One serine gives this site its character. It sits in the Asp-Ser-Leu motif of an acyl carrier protein from Alistipes, and in this protein family it is where the phosphopantetheine arm that carries acyl groups is attached. The binder is a 75-residue minibinder that lays two helices over the serine and its surroundings. Every structure and every verdict on binding below comes from computation; nothing here was measured at the bench.

Target, the acyl carrier protein: MFSKEQTVEKLTELLAGEFEVDAAEIAPESSLKDTFGLDSLDLVDVVVLIHQNFGIKLQGPDFAGIKTFGEFCNLIIAKLDEPKA

Binder, starting design: NPLGPATEEDRRVFEEYNDRAFNRLSDFFVRAYGVEDLEEFDRELRAYVRDLMKYIVPAFASDEELRRRLLRVLQ

Computed backbone of the complex, before any changes:
Amino acid sequence: MFSKEQTVEKLTELLAGEFEVDAAEIAPESSLKDTFGLDSLDLVDVVVLIHQNFGIKLQGPDFAGIKTFGEFCNLIIAKLDEPKA
Amino acid sequence: NPLGPATEEDRRVFEEYNDRAFNRLSDFFVRAYGVEDLEEFDRELRAYVRDLMKYIVPAFASDEELRRRLLRVLQ
Repeated sequence: MFSKEQTVEKLTELLAGEFEVDAAEIAPESSLKDTFGLDSLDLVDVVVLIHQNFGIKLQGPDFAGIKTFGEFCNLIIAKLDEPKA
Repeated sequence: NPLGPATEEDRRVFEEYNDRAFNRLSDFFVRAYGVEDLEEFDRELRAYVRDLMKYIVPAFASDEELRRRLLRVLQ
């Protein structure tokens, strides 16, 4: 069980570690592409990382409109609040 | 359509890129879910990869020429 704050902290740790970015450089307004240096294939690695750590299988439409770290966090928080089928 | 039709080179580039994405996911999903039917697994994972790329490539592809090539196929 994660609070919203715990989820943000966990995501910060995971992405910082995976992409070797200083956690101090990560904020809600941080561009995922620019701050983490991500391209499309790196996002596939993020899909794996999220599944490993949260049990969530992200779908293509989930990424619609996601540009910033804060938006990505909100997506994961929303997925964690969804009932499991 | 501002991108125009996909060329044969665009399709070749897309297939290579799509295979790279597929390979990154296949090892994980085999371990996470197991595989009973290899044809169904392959078909479903390729559909999943295409769906992911449809949404990820417009926003995250870093090389503009690559981005345009991939989008011509995905459109």

The serine is Ser40 of the target. The target helix that begins there offers Leu41, Leu43, Val44, Val47 and Val48, with Asp45, His51 and Gln52 as polar neighbors. Lys33 and a stretch from Lys57 to Lys67 complete the site. The starting design is the first running best.

## Trial 1: Met53Ser

Met53Ser is worth a look, because it is predicted to leave binding to the target about where it was. Met53, on the binder's second helix, only grazes the target's Ser40 and Val44, and the shorter Ser53 has no steady contact at all. Probably little changes because there was little to lose. The starting design remains the running best.

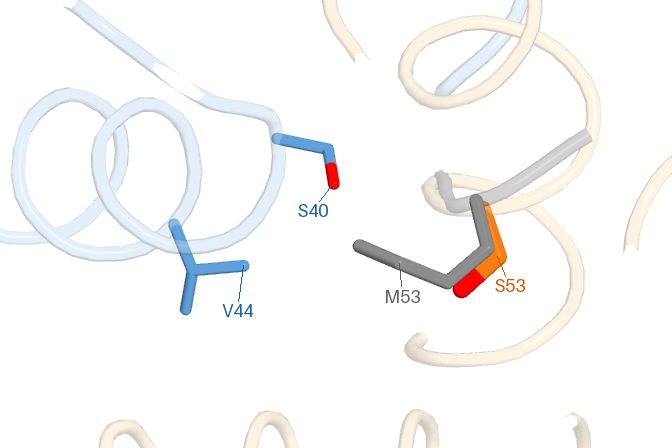
Met53Ser in close-up, with the old side chain in gray, the new one in orange and target residues Ser40 and Val44 in blue. Here and below, any dashes link polar atoms that lie close in one sampled model; the text follows the consensus of the predictions, so the two can differ.

## Trial 2: Tyr55Phe

Here's my read on Tyr55Phe: probably no real difference in affinity. Tyr55, on helix 2, lies against the target's Gly60, Pro61 and Ala64, and Phe55 covers the same three. The mutation removes only a hydroxyl, which had no hydrogen bond to the target, so the aromatic ring is likely what counts. The running best stays as it was.

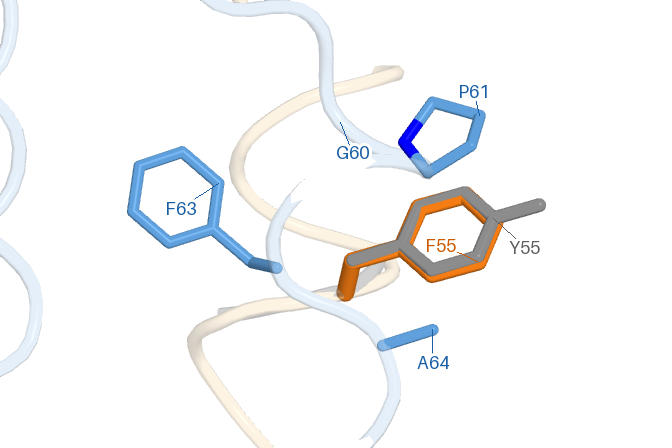
Tyr55Phe in close-up, with target residues Gly60, Pro61, Phe63 and Ala64.

## Trial 3: Phe28Ile and Tyr48Leu

Introduced into this binder together, Phe28Ile and Tyr48Leu are predicted to be a large setback for binding. Phe28, on helix 1, covers the target's Val48, His51 and Gln52. Tyr48, on helix 2, lies over Lys57, Leu58 and Gln59 and hydrogen-bonds to the backbone of Leu58, something a leucine side chain cannot do. The double mutant has no reliably predicted placement, so its contacts can't be read, nor the blame divided. Neither mutation is kept.

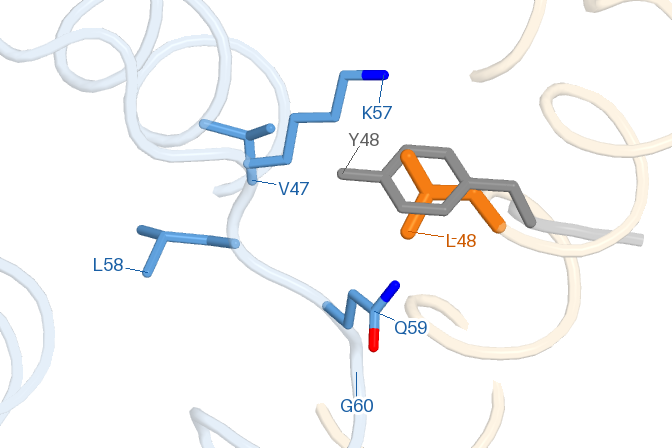
Tyr48Leu in close-up, with target residues Val47, Lys57, Leu58, Gln59 and Gly60.

## Trial 4: Tyr33Phe and Phe60Tyr

Seemingly, the affinity of the Tyr33Phe and Phe60Tyr variant for the target is lower than that of the running best, as far as the model can tell. Phe33, near the end of helix 1, still touches the target's His51 but loses the hydrogen bond Tyr33 made to it. At the end of helix 2, Tyr60 gives up Leu32, keeps Lys33 and Leu43, and gains contact with Ser40 and a hydrogen bond to the backbone of Ile66. The lost bond to His51 may contribute, but the pair can't be separated. The running best is unchanged.

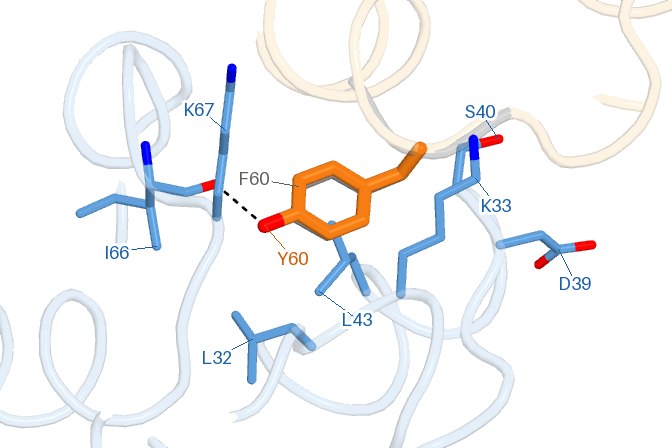
Phe60Tyr in close-up, with target residues Leu32, Lys33, Asp39, Ser40, Leu43, Ile66 and Lys67.

## Trial 5: Ala59Val

If the binder takes on Ala59Val, its engagement with the target will likely be enhanced. Ala59, near the end of helix 2, hardly meets the target's Lys33, while the larger Val59 reaches Lys67. Next door, the backbone of Phe60 gains a hydrogen bond with the backbone of Ser40. The extra bulk probably helps by filling space that alanine leaves open. Ala59Val is carried forward in the new running best.

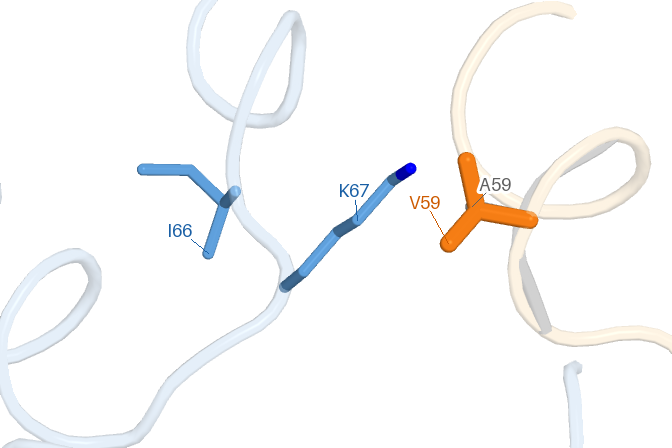
Ala59Val in close-up, with target residues Ile66 and Lys67.

## Trial 6: Phe28Tyr

Phe28Tyr is worth a look, because it isn't expected to move binding to the target much either way. Tyr28 keeps Phe28's contacts with the target's Val48, His51 and Gln52, and adds hydrogen bonds to His51 and to the backbone of Gln52. Those additions look favorable, and the contacts don't explain why they bring no predicted gain. Phe28 stays in the running best.

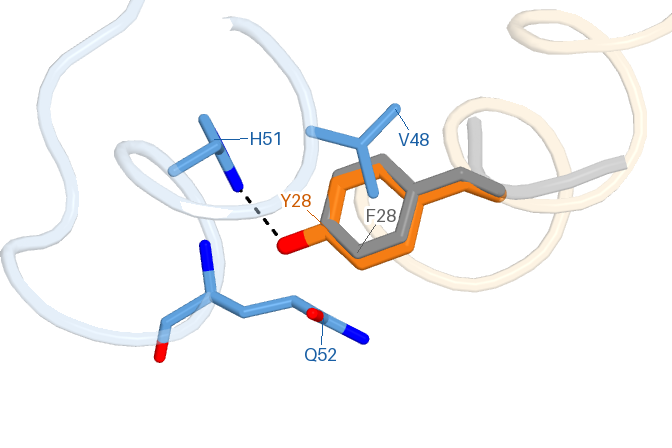
Phe28Tyr in close-up, with target residues Val48, His51 and Gln52.

## Trial 7: Met53Arg

Here's my read on Met53Arg: probably a large loss in affinity. Met53 has only light contact with the target's Ser40 and Val44, and the model finds no dependable placement for the arginine variant. Since small, uncharged Ser53 was tolerated, the likely trouble is a long, charged side chain beside greasy Val44. The running best keeps Met53.

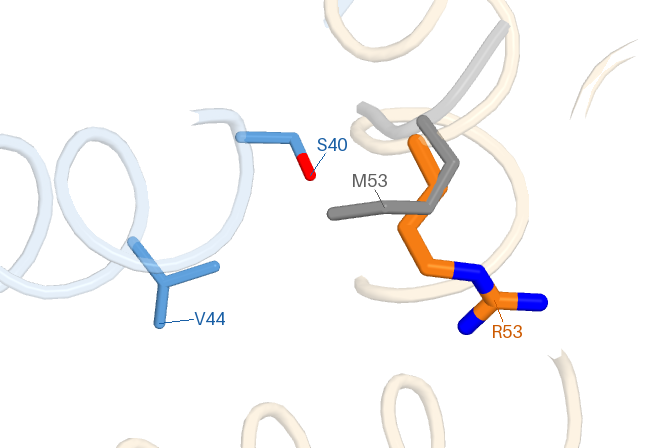
Met53Arg in close-up, with target residues Ser40 and Val44.

## Trial 8: Phe60Leu

Introduced into this binder, Phe60Leu is predicted to be a severe setback for binding. Phe60 spans the target's Leu32, Lys33 and Leu43, while Leu60 keeps only the last two. The backbone hydrogen bond between residue 60 and Ser40 goes too, as does one from the backbone of neighboring Ala61 to Ser40. Leucine is greasy but smaller and not aromatic, so it probably covers too little here. Phe60 stays.

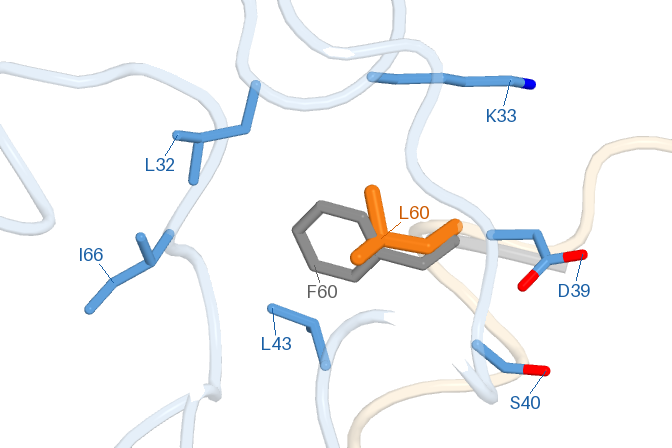
Phe60Leu in close-up, with target residues Leu32, Lys33, Asp39, Ser40, Leu43 and Ile66.

## Trial 9: Tyr33Ala

Seemingly, the Tyr33Ala variant's affinity for the target, compared with that of the running best, is lower by prediction. Tyr33 both touches the target's His51 and hydrogen-bonds to it. Ala33 has no steady contact with the target. Losing the ring and the hydroxyl together is the likely reason. Tyr33 stays in the running best.

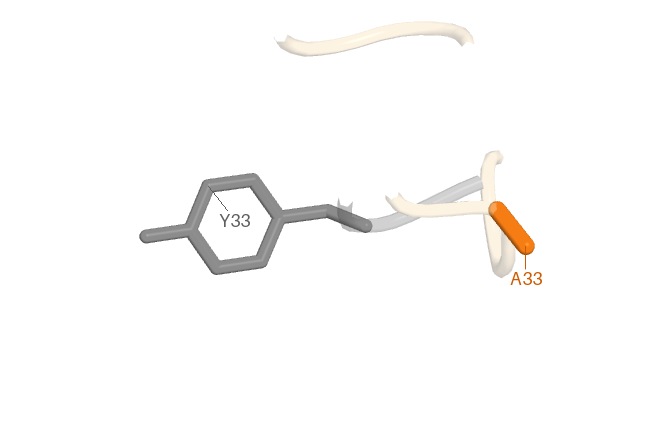
Tyr33Ala in close-up, with the old binder laid onto the new pose; no target residue is close enough to be drawn.

## Trial 10: Leu52Thr

If the binder takes on Leu52Thr, its engagement with the target will likely be badly impaired. Leu52, in the middle of helix 2, nestles against the target's Val47, Gln59 and Phe63. Thr52 holds on to Phe63 alone, and nearby Asp51 loses its hydrogen bond to the backbone of Gly60. Threonine is smaller and more polar, probably a poor match for this greasy spot. Leu52 stays.

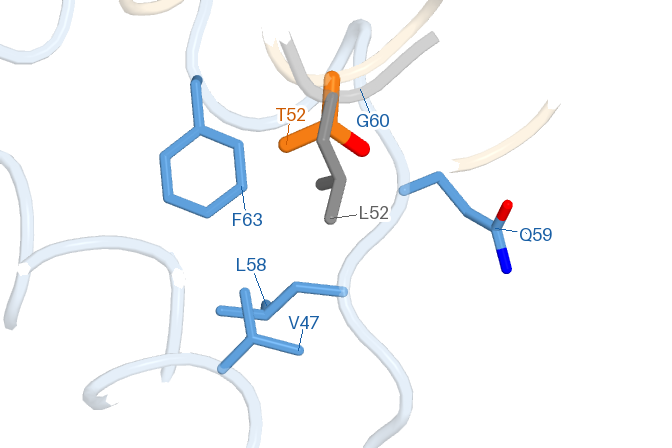
Leu52Thr in close-up, with target residues Val47, Leu58, Gln59, Gly60 and Phe63.

## Trial 11: Phe60Arg

Phe60Arg is worth a look, because it is predicted to impair binding to the target severely. Phe60 rests on the target's Leu32, Lys33 and Leu43, and the arginine variant has no pose the model trusts. A positive charge brought close to Lys33 would likely be repelled, and the aromatic ring is gone as well. The running best keeps Phe60.

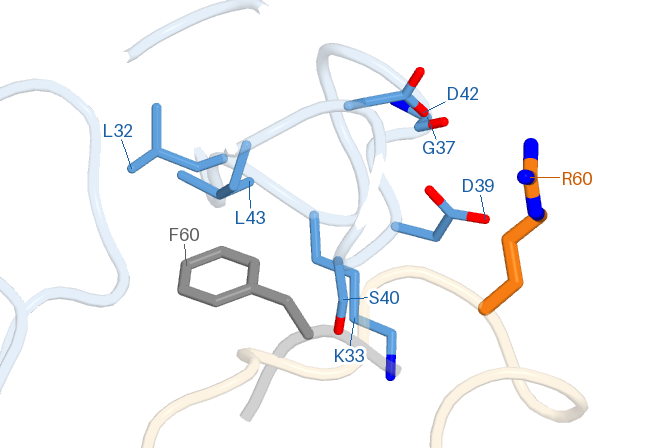
Phe60Arg in close-up, with the variant laid onto the earlier design's pose and target residues Leu32, Lys33, Gly37, Asp39, Ser40, Asp42 and Leu43.

## Trial 12: Tyr17Ser and Phe28Leu

Here's my read on Tyr17Ser with Phe28Leu: probably a loss in affinity. Tyr17, on helix 1, lies over the target's Ser40 and Leu41 and hydrogen-bonds to the backbone of Leu41, whereas Ser17 just brushes Leu41. Leu28 keeps Val48 and His51 but lets go of Gln52. The small serine gives up more contact, though the pair doesn't show which mutation matters. Neither is kept.

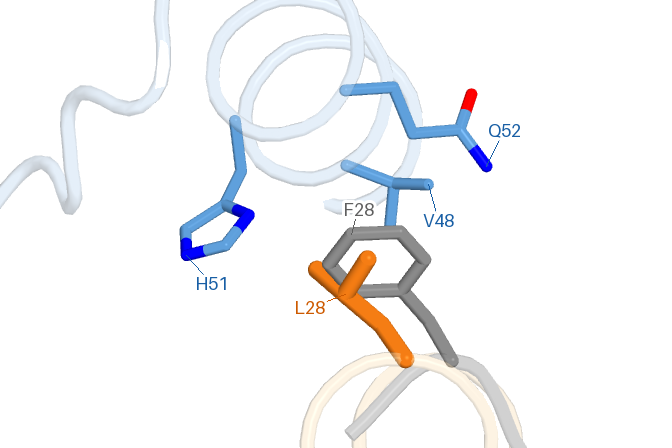
Phe28Leu in close-up, with target residues Val48, His51 and Gln52.

## Trial 13: Arg20Pro

Introduced into this binder, Arg20Pro is predicted to be a major setback for binding. Arg20, on helix 1, lies along the target's Leu41, which Pro20 scarcely meets. The disturbance spreads: Tyr17 loses its contacts with Ser40 and Leu41, and Arg24 its hydrogen bond to the backbone of Leu41. Proline tends to break helices, which is the likely cause. Arg20 stays.

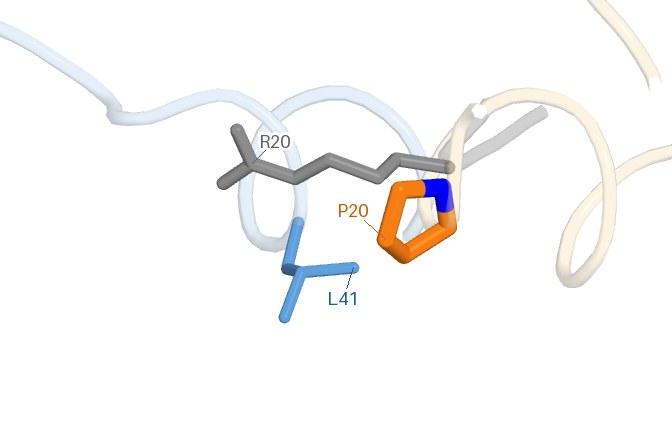
Arg20Pro in close-up, with target residue Leu41.

## Trial 14: Arg20Trp and Phe28Leu

Seemingly, the affinity of the Arg20Trp and Phe28Leu variant for the target is about the same as that of the running best, going by the model. Trp20 covers the target's Leu41 and adds Val44, while Leu28 again loses Gln52. Arg24 also loses its contacts with Leu41. Gains and losses may offset each other, but the pair can't show how. The running best is unchanged.

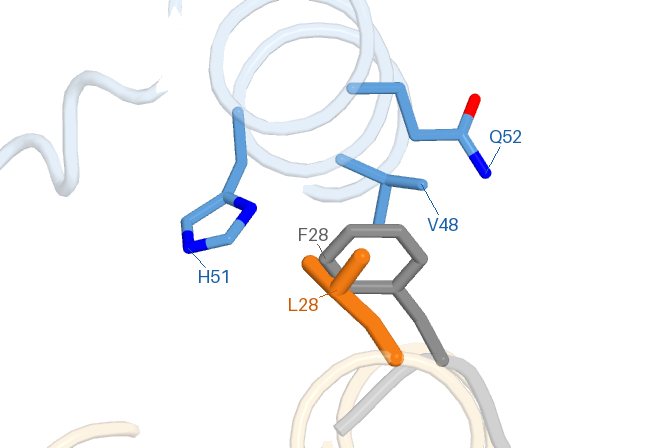
Phe28Leu in close-up, with target residues Val48, His51 and Gln52.

## Trial 15: Phe28Glu

If the binder takes on Phe28Glu, its engagement with the target will likely be enhanced. Glu28 still touches the target's Val48, His51 and Gln52, as Phe28 did, and adds a hydrogen bond to His51. Nearby, Ala21 gains Val44, and Leu25 gains Val47 and Val48. Tyr28 also bonded to His51 without a predicted gain, so glutamate's negative charge may be what suits this histidine. Phe28Glu joins Ala59Val in the new running best.

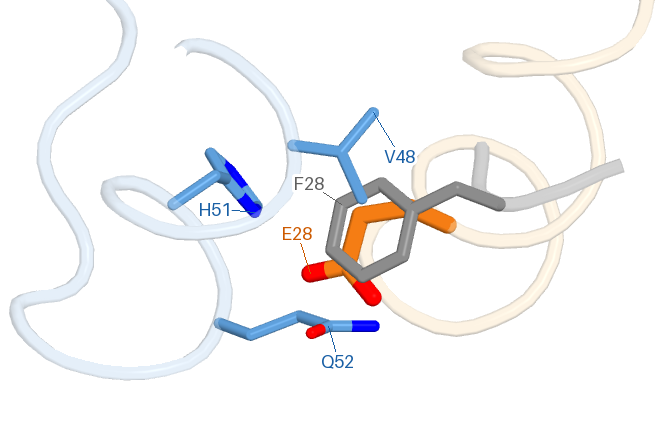
Phe28Glu in close-up, with target residues Val48, His51 and Gln52.

## Trial 16: Tyr17Phe and Phe60His

Tyr17Phe with Phe60His is worth a look, because the pair is predicted to impair binding to the target. Phe17 still covers the target's Ser40 and Leu41 but loses Tyr17's hydrogen bonds to Ser40 and to the backbone of Leu41. His60 keeps Leu43, loses Leu32, Lys33 and Ser40, and gains a hydrogen bond to the backbone of Ile66. Both changes cost contacts, and their shares can't be told apart. The running best holds.

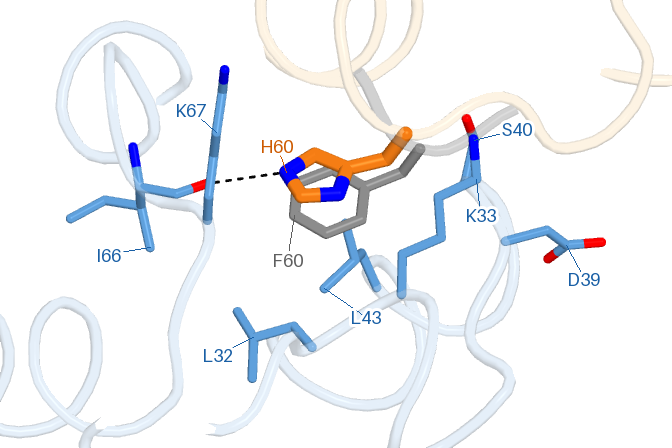
Phe60His in close-up, with target residues Leu32, Lys33, Asp39, Ser40, Leu43, Ile66 and Lys67.

## Trial 17: Tyr17His and Ile56Leu

Here's my read on Tyr17His with Ile56Leu: probably a gain in affinity. His17 keeps the hydrogen bond to the target's Ser40 and the contact with Leu41, but not the bond to Leu41's backbone. Leu56, on helix 2, keeps Leu43 and Phe63 and releases Ser40. Phe60 and Ser62 both gain Asp39, while Leu25, Phe29 and Leu52 each lose a contact. This mixed picture doesn't explain the gain or say which mutation brings it. Both are carried forward in the new running best.

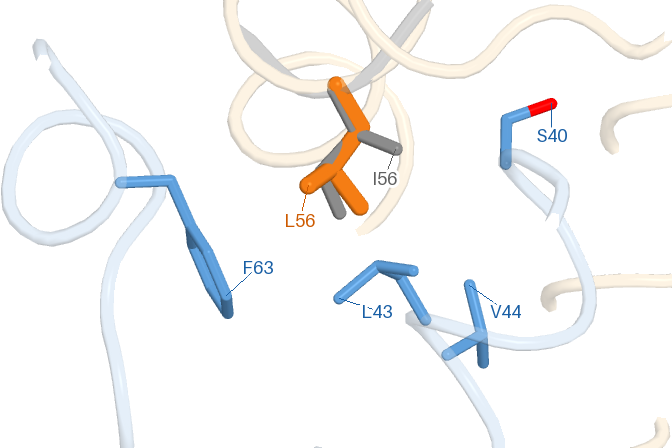
Ile56Leu in close-up, with target residues Ser40, Leu43, Val44 and Phe63.

## Trial 18: Arg20Gly and Leu56Tyr

Introduced into this binder together, Arg20Gly and Leu56Tyr are predicted to be a drastic setback for binding. Gly20 has almost no contact with the target's Leu41. Tyr56 gains Ser40, Val44 and a hydrogen bond to the backbone of Ser40, but loses Phe63. Phe60 loses Asp39 and its backbone bond with Ser40. Glycine loosens helices and tyrosine is bulkier than leucine; either could be at fault. Neither is kept.

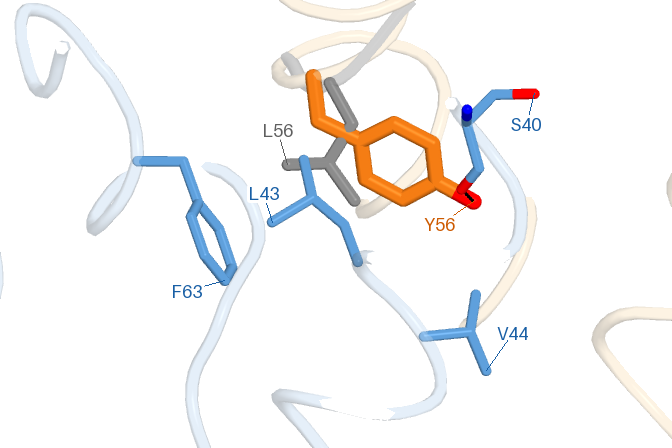
Leu56Tyr in close-up, with target residues Ser40, Leu43, Val44 and Phe63.

## The final design

The overall best is the design from trial 17, carrying Tyr17His, Phe28Glu, Ile56Leu and Ala59Val. It is predicted to bind far better than the starting design.

Final design: NPLGPATEEDRRVFEEHNDRAFNRLSDEFVRAYGVEDLEEFDRELRAYVRDLMKYLVPVFASDEELRRRLLRVLQ

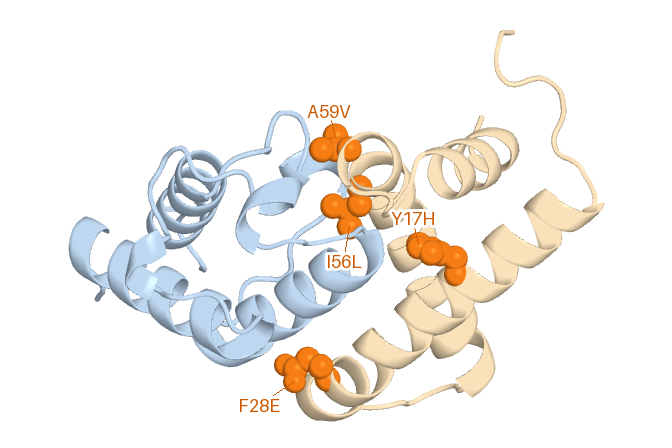
The whole final complex, with the target in pale blue, the binder in pale orange and the side chains that differ from the start as orange spheres.

## What this target wants from a binder

The predictions favor a large aromatic side chain at binder position 60, against the target's Leu32, Lys33 and Leu43. Leucine and arginine each fail badly there alone, and tyrosine and histidine appear only in weaker pairs. Position 52 favors a greasy side chain the size of leucine, facing Val47 and Phe63. Position 56 seems to suit leucine, though it was tried only in pairs.

Around His51, the predictions favor tyrosine at position 33 and glutamate at 28. Position 28 tolerates tyrosine too, so it is more forgiving. At 55, an aromatic ring is enough. Near Ser40, a side chain at 17 that can hydrogen-bond and still cover Leu41 looks sensible, but that rests on paired mutations. Valine at 59 is favored over alanine.

What to avoid is clearer: proline at 20, in the middle of a helix, and arginine at 53 or 60. Glycine at 20 is suspect, though it was tried only alongside another mutation. Arg24's salt bridge with the target's Asp45 and Asp51's hydrogen bond to the backbone of Gly60 are both in the final model. Neither residue was mutated, so keeping them is a cautious choice rather than a tested lesson.